# A nanobody against a bacterial plasmid stabilization protein

The surface this nanobody covers on its target, a bacterial plasmid stabilization protein, runs from a small set of strands across the neighbouring helices and mixes hydrophobic side chains with acidic ones.

Target: MKYNIELAQEAAADVDELFYADKKLLARILKKIESLADNPREGKALTGNHKGEFSLRVGAYRIVYELNTSGHIIFILTIKHRKHVY

Starting nanobody: EVQLLESGGGLVQPGGSLRLSCAASGFVFFINAMSWVRQAPGKGPEWVSGISGSDSNTYYADSVKGRFTISRDNSKNTLYLQMNSLRAEDTAVYYCARTAYDGGRWTENYRGQGTLVTVSS

Here is the predicted structure of the unmutated complex.
């Protein structure tokens, strides 16, 4: 089942930064995000203070997201270099 | 830089129709949620309609439900608002906005210059 993608404010700003800094990397990240719509549990489930969130790696970057399964929505929370994200 | 440029406003009689367009550039259009906000003379801004990045989910204020239709063409980086059955109270400057969806709330982060819609007999 295909999920809808929504960006949180921080993730929208992260996409903007990549758009100007590294469009090739951003294209890879966006392709991976689109693949989540068909496989929303592809990421690794996070634990502790981040329980309910998932992490998916693209190169040196991590996509952190959460799911609204009843609404079929993937909320992209952040897209950061892995030194700054789980 | 993020740019949002609205067009399609004008003078129309009550019961008439208009289609607003918003040309977007400087950001990844297809993944960002978009909305229309209007501001009538002497009033505060009023959220009108929103659409998800994937265009599967659309949302409307009660005051326009059934009369207005939001849509987008991601291949043209363009947001639309089809306004039918226009009424005097629809008179406003209409703004295209980029928004983020956080917990059931639309929070705008960029807004265009606006296009004036006047509904008058």
């Amino acid at each position: 089942m295909k999920y809808n993608i929504e960006l949180a404010q921080e993730a929208a700003a992260d996409v903007d930064e990549l758009f100007y800094a590294d469009k090739k990397l951003l294209a890879r990240i966006l392709k991976k995000i689109e693949s989540l719509a068909d496989n929303p549990r592809e990421g690794k489930a996070l634990t502790g203070n981040h329980k309910g969130e998932f992490s998916l790696r693209v190169g040196a970057y991590r996509i952190v997201y959460e799911l609204n399964t009843s609404g079929h929505i993937i909320f992209i929370l952040t897209i950061k270099h892995r030194k700054h994200v789980y | 830089e993020v740019q949002l440029l609205e067009s399609g406003g004008g003078l129309v009689q009550p019961g008439g129709s208009l289609r607003l367009s918003c040309a977007a550039s400087g950001f990844v259009f297809f993944i960002n949620a978009m909305s229309w906000v209007r501001q009538a003379p002497g009033k505060g801004p009023e959220w009108v309609s929103g659409i998800s990045g994937s265009d599967s989910n659309t949302y409307y204020a009660d005051s326009v439900k059934g009369r207005f239709t939001i849509s987008r063409d991601n291949s043209k980086n363009t947001l639309y608002l089809q306004m039918n059955s226009l009424r005097a109270e629809d008179t406003a400057v209409y703004y295209c906005a980029r928004t983020a969806y956080d917990g059931g709330r639309w929070t705008e982060n960029y807004r265009g210059q606006g296009t004036l819609v006047t509904v008058s007999s």

All structures and outcomes here are computed, reflecting the predicted quality of the interface with no experiment behind them. Numbering is sequential along each chain, not an antibody scheme.

At the start, the binder's CDR1 residues Val28, Phe30 and Ile31 cover a largely hydrophobic patch, CDR2 hydrogen-bonds to target Asn4, and CDR3 reaches target Gln9, Asp16 and Phe75. Each design is made from the best so far, the baseline, and compared with it.

## The loops facing target Glu6 and Gln9

The first design puts tyrosine in place of Ser52 in CDR2 and threonine in place of Tyr110 in CDR3. The original residues only graze target Glu6 and Asp16, respectively. The result is a predicted loss. Tyr52 rests against Glu6 while Thr110 makes no lasting contact, and either mutation could be responsible.

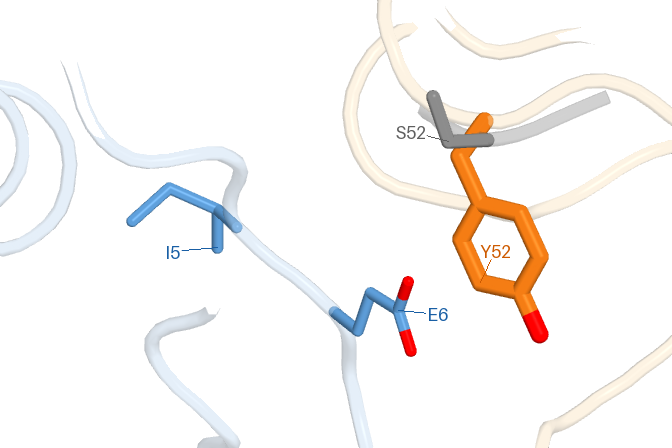
Tyrosine in place of Ser52 beside target Ile5 and Glu6, with the old side chain gray, the new one orange and target residues blue. Here and below, any dashes link polar atoms that lie close in one sampled model; a bond that most other predictions lack is treated as absent in the text.

Next come tyrosine in place of Asn32, a CDR1 residue lightly touching target Leu7 and Ala12, and serine in place of Ala100, which lies against target Gln9. Predicted affinity decreases sharply. The model cannot place this binder with confidence, so there are no new contacts to interpret.

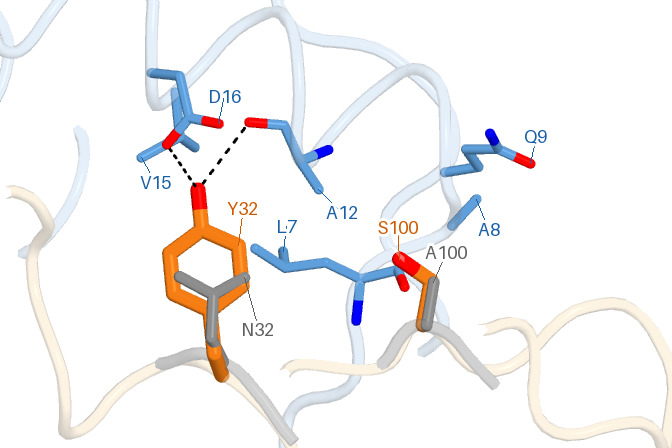
Tyrosine in place of Asn32 and serine in place of Ala100, near target Leu7, Gln9 and Ala12.

In CDR3, tyrosine goes in place of Asp102, which just brushes target Gln9. This design is superior by the score and becomes the baseline. Tyr102 lies against target Ala8, Glu66, Phe75 and Leu77 and hydrogen-bonds to Glu66, although binder Tyr101 loses its packing against Phe75. A ring tipped with a hydroxyl probably suits this hydrophobic patch with an acidic rim better than a carboxylate does.

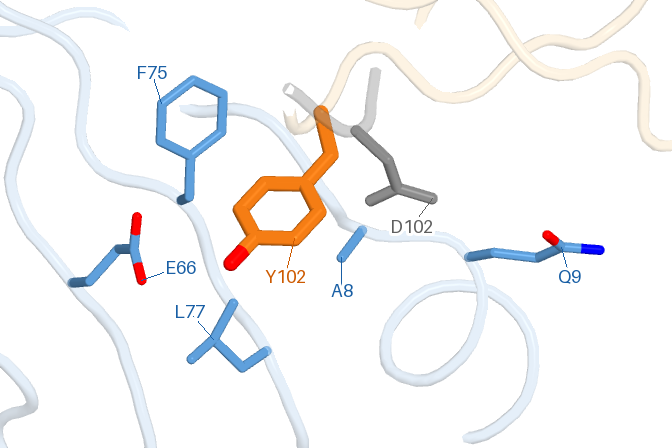
Tyrosine in place of Asp102, with target Ala8, Gln9, Glu66, Phe75 and Leu77.

## The helical face and the Phe75 patch

Arginine in place of Phe30 changes a CDR1 residue that sits on target Leu30 and Glu34. Predicted affinity is about the same, and the baseline keeps Phe30. Arg30 forms a salt bridge with Glu34, which seems to compensate for the lost ring packing.

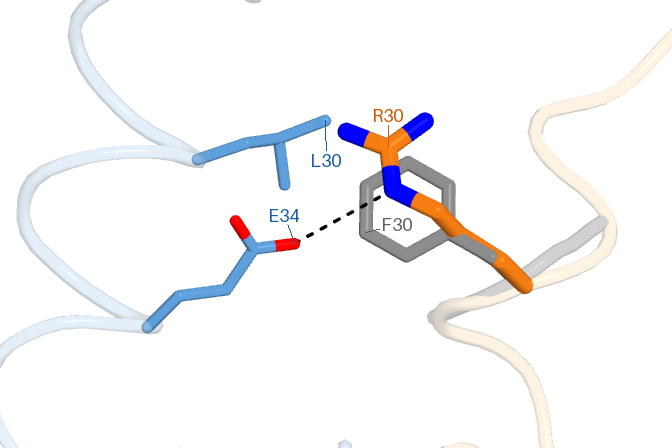
Arginine in place of Phe30, beside target Leu30 and Glu34.

Another design has isoleucine in place of Tyr102, the residue spanning the target's Phe75 patch and bonding to Glu66. By the model, it is far less likely to bind. Ile102 packs only against target Gln9; binder Tyr101 returns to Phe75, and Ile31 leaves target Ile5. Hydrophobicity alone appears insufficient here, as isoleucine has neither tyrosine's reach nor its hydroxyl.

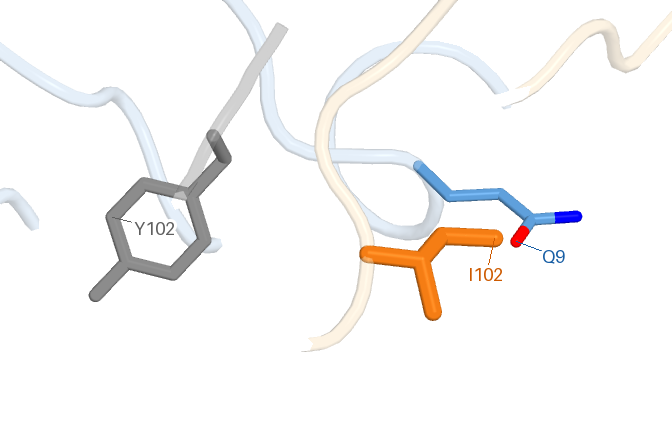
Isoleucine in place of Tyr102 near target Gln9, with the old binder laid onto the new pose.

Phenylalanine in place of Arg98 is paired with glutamine in place of Ala100. In the baseline, Arg98 makes a salt bridge with target Asp16 and Ala100 meets target Gln9. A large predicted loss follows, with no reliable binding pose. Removing the charge pair is a plausible cause, though crowding by glutamine could also contribute.

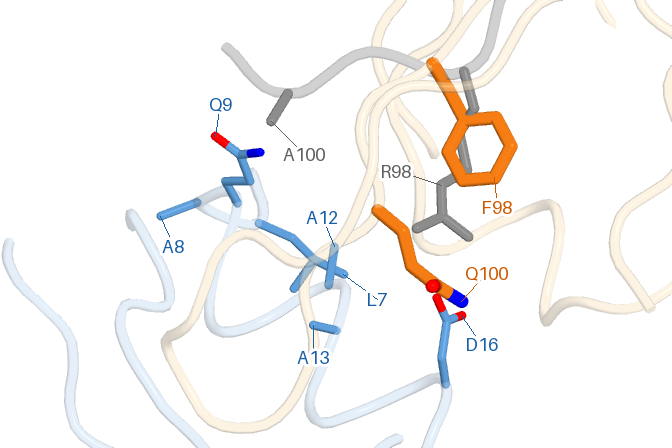
Phenylalanine in place of Arg98 and glutamine in place of Ala100, laid onto the earlier pose near target Gln9, Ala12 and Asp16.

Aspartate in place of Asn32 adds a charge, with little change in shape, where the binder skims target Leu7 and Ala12. This design is far inferior by the score, and its position on the target becomes uncertain. The likely cost is stripping water from a carboxylate beside nonpolar residues that offer it no partner.

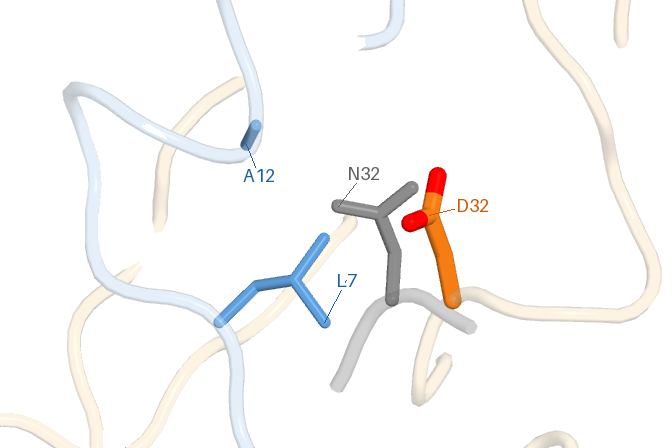
Aspartate in place of Asn32, next to target Leu7 and Ala12.

## CDR2 and the target's first strand

Phenylalanine goes in place of Ser52, and asparagine in place of Tyr101. Both original residues make only glancing contacts, Ser52 with target Glu6 and Tyr101 with Glu6, Leu7 and Phe75. Predicted affinity decreases. Phe52 packs against target Glu6 and Ile73, while Asn101 hardly reaches Phe75. A ring at 52 again accompanies a loss, but its effect cannot be separated from that of the second mutation.

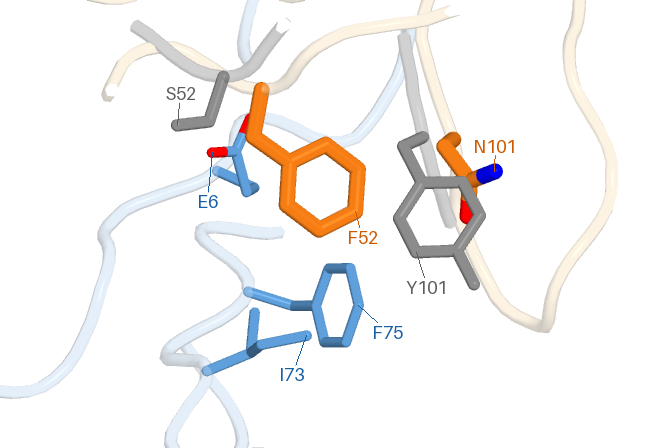
Phenylalanine in place of Ser52 and asparagine in place of Tyr101, with target Glu6, Ile73 and Phe75.

A single mutation puts glutamate in place of Ser52, at the edge of target Glu6. The predicted loss is large. Glu52 presses against Glu6, and binder Tyr102 loses contact with target Leu77. Repulsion between the two carboxylates is the most likely explanation.

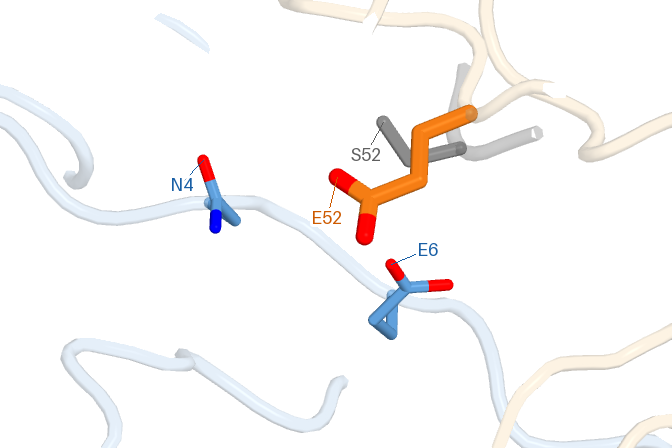
Glutamate in place of Ser52, near target Asn4 and Glu6.

Tyrosine in place of Ser54, which hydrogen-bonds to target Asn4, comes with arginine in place of Tyr110, which grazes target Asp16. The model finds this design much less likely to bind. Tyr54 lies on target Ile5 and Glu34, and Arg110 finds no steady partner. CDR3 also rearranges: Tyr101 gains target Glu6 and Ile73, Asn109 takes over from Ala100 against Gln9, and Tyr102 loses Ala8 and Leu77. The new packing apparently fails to repay the lost hydrogen bond and these disturbances.

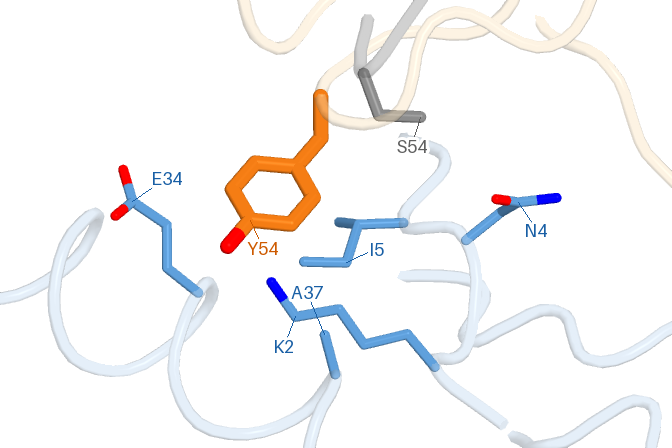
Tyrosine in place of Ser54, with target Asn4, Ile5 and Glu34 among its neighbours.

## Where the first strand meets the helix

Serine goes in place of Ala33 in CDR1, and histidine in place of Asn109 in CDR3. In the baseline, Ala33 is in marginal contact with target Glu6, and Asn109 with target Gln9 and Ala12. Predicted affinity increases, and both mutations are carried forward. Ser33 hydrogen-bonds to Glu6, while His109 lies against Gln9 and bonds to its backbone. Binder Tyr101 adds a backbone hydrogen bond to Glu6, Tyr102 trades packing on target Ala8 and Glu66 for Asn68 and Ile73, and Ala100 leaves Gln9. The added hydrogen bonds probably account for the gain, which belongs to the pair.

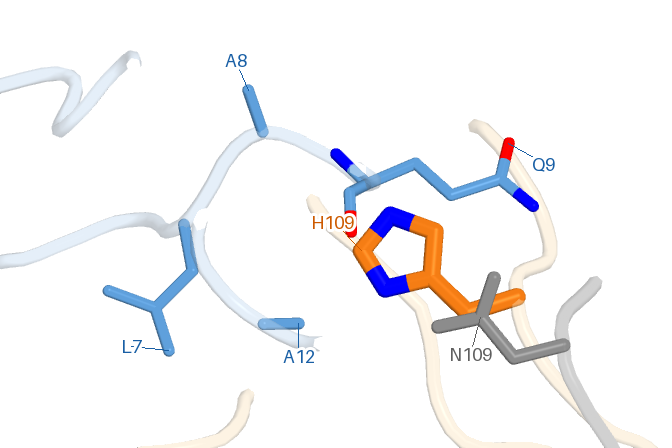
Histidine in place of Asn109, with target Leu7, Ala8, Gln9 and Ala12.

The next design has isoleucine in place of Ser33 and valine in place of Arg98, the respective partners of target Glu6 and Asp16. By the score it is far inferior, and no dependable pose emerges. Neither new side chain can hydrogen-bond to a carboxylate, which may explain the result.

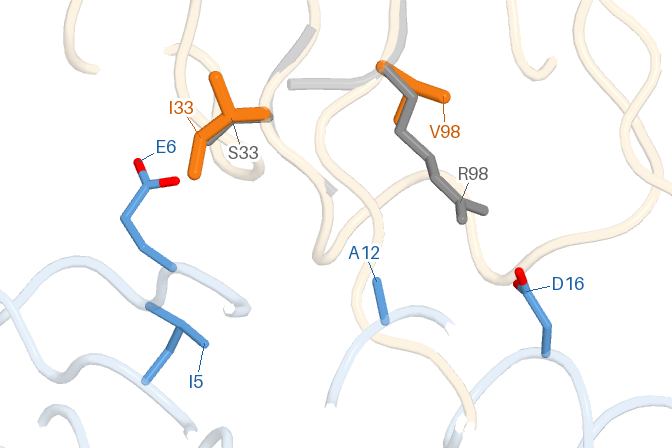
Isoleucine in place of Ser33 and valine in place of Arg98, laid onto the earlier pose near target Glu6 and Asp16.

Phenylalanine in place of Asn32 is combined with asparagine in place of Asp55. Asn32 still only skims target Leu7 and Ala12, and Asp55 in CDR2 has no consistent contact. This gives a predicted gain, and both join the baseline. Phe32 nestles against target Leu7, Ala12 and Val15, while binder Val28 and Ile31 give up Val15 and Leu7. Asn55 packs against and hydrogen-bonds to target Asn4. Binder Ser54 now packs against target Ile5 and bonds to its backbone, and His109 bonds to the backbone of Leu7.

Either mutation may drive the gain. A purely nonpolar ring at 32 plausibly fits where aspartate does not. The earlier tyrosine design may suffer from its hydroxyl, its accompanying mutation or its different baseline.

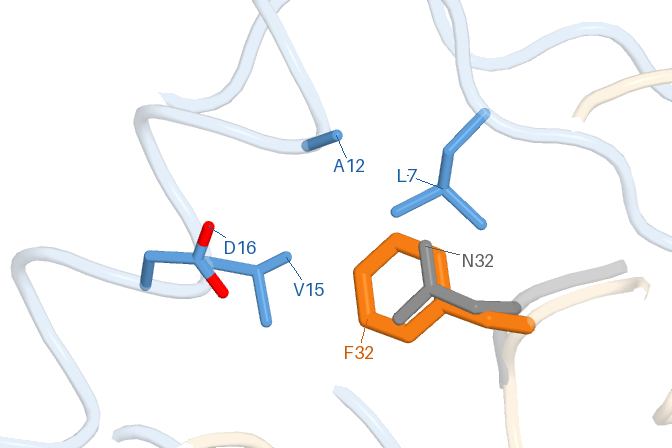
Phenylalanine in place of Asn32, with target Leu7, Ala12, Val15 and Asp16.

## The rim and the polar contacts along the strand

Leucine goes in place of Gly26, whose backbone hydrogen-bonds to target Tyr20, and glutamine in place of Asn55, the partner of target Asn4. The design is about level by the score, so the baseline stands. Leu26 brushes target Phe19 and Tyr20, and Gln55 rests on Lys2 and Asn4. Both hydrogen bonds disappear, suggesting that they matter little or that the new contacts offset them.

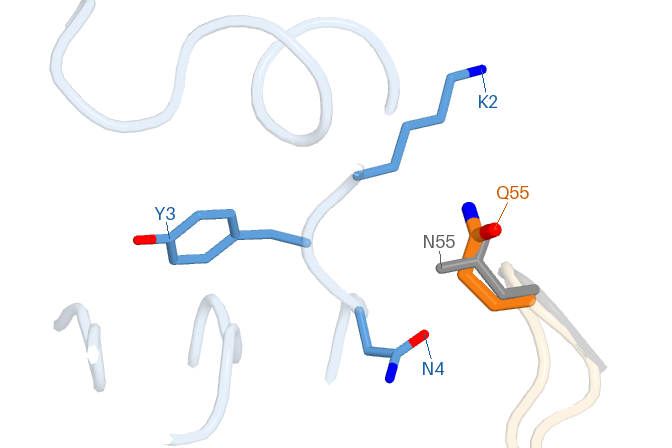
Glutamine in place of Asn55, beside target Lys2, Tyr3 and Asn4.

Threonine in place of Ser52 adds a methyl group to a residue lightly touching target Asn4 and Glu6. Predicted affinity is essentially unchanged, and serine stays. Thr52 still grazes Glu6, while binder Tyr101 and His109 lose packing against target Ile73 and Ala12, respectively. A small, neutral side chain seems to be tolerated here.

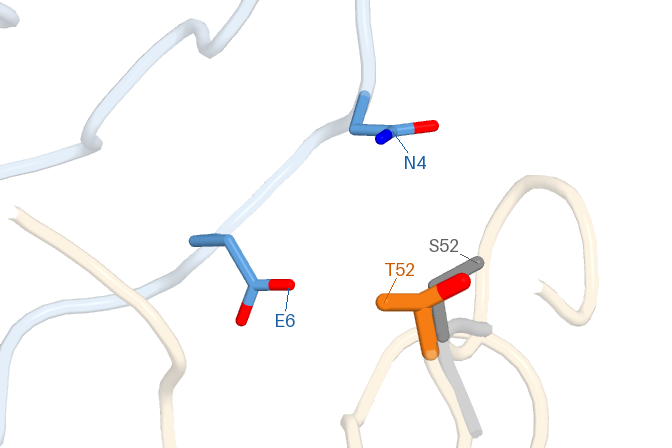
Threonine in place of Ser52, near target Asn4 and Glu6.

Asparagine in place of Ser33, which hydrogen-bonds to target Glu6, comes with serine in place of Glu108, which just reaches target Gln9. Predicted affinity decreases steeply. Asn33 keeps the bond to Glu6, and Ser108 has no stable contact. Binder Tyr101 exchanges its hold on target Glu6 and Ile73 for backbone-to-backbone bonds with Leu7 and Gln9, Ile31 regains Leu7, and Tyr102 loses its bond to Glu66. The cost may lie in this shift of CDR3, which either mutation could cause.

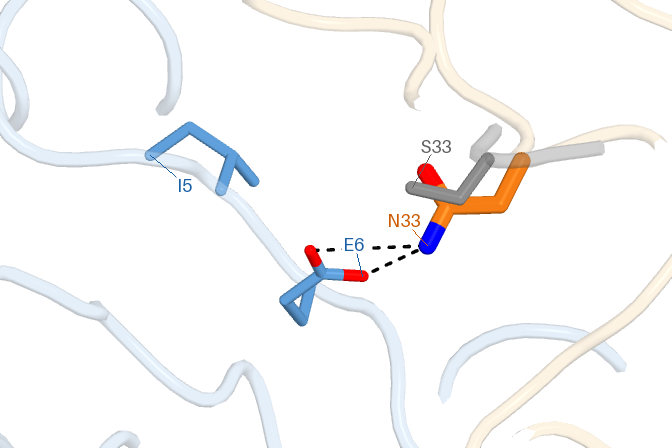
Asparagine in place of Ser33, next to target Ile5 and Glu6.

## The whole interface

The best design has phenylalanine in place of Asn32, serine in place of Ala33, asparagine in place of Asp55, tyrosine in place of Asp102 and histidine in place of Asn109. It is far superior to the start by the score, and its interface is predicted with confidence.

Its sequence: EVQLLESGGGLVQPGGSLRLSCAASGFVFFIFSMSWVRQAPGKGPEWVSGISGSNSNTYYADSVKGRFTISRDNSKNTLYLQMNSLRAEDTAVYYCARTAYYGGRWTEHYRGQGTLVTVSS

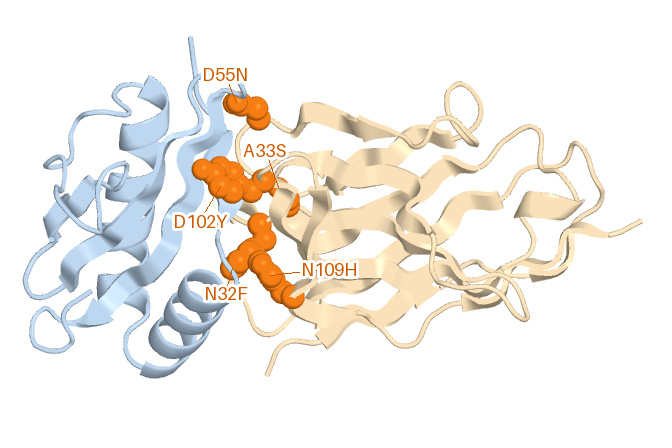
The final complex, with the target pale blue, the binder pale orange and side chains that differ from the start as orange spheres.

The predictions favor a binder with aromatic side chains on two hydrophobic patches: tyrosine at 102, covering target Ile73 and Phe75 while bonding to Glu66, and phenylalanine at 32, against target Leu7, Ala12 and Val15. Of these, only the tyrosine is tested on its own. Binder Val28 and Ile31 extend the nonpolar cover, and position 30 accepts phenylalanine or arginine.

Along the target's first strand and the start of its helix, the model favors neutral hydrogen-bonding side chains: Ser33, Ser54, Asn55 and His109. It also favors keeping Arg98 opposite target Asp16, although both designs that remove it carry a second mutation, and keeping position 52 small and uncharged. The predictions argue against acidic residues at 32, 52 and 102, against isoleucine at 102 and, less certainly, against bulky rings at 52 and 54, where added packing comes with lower predicted affinity.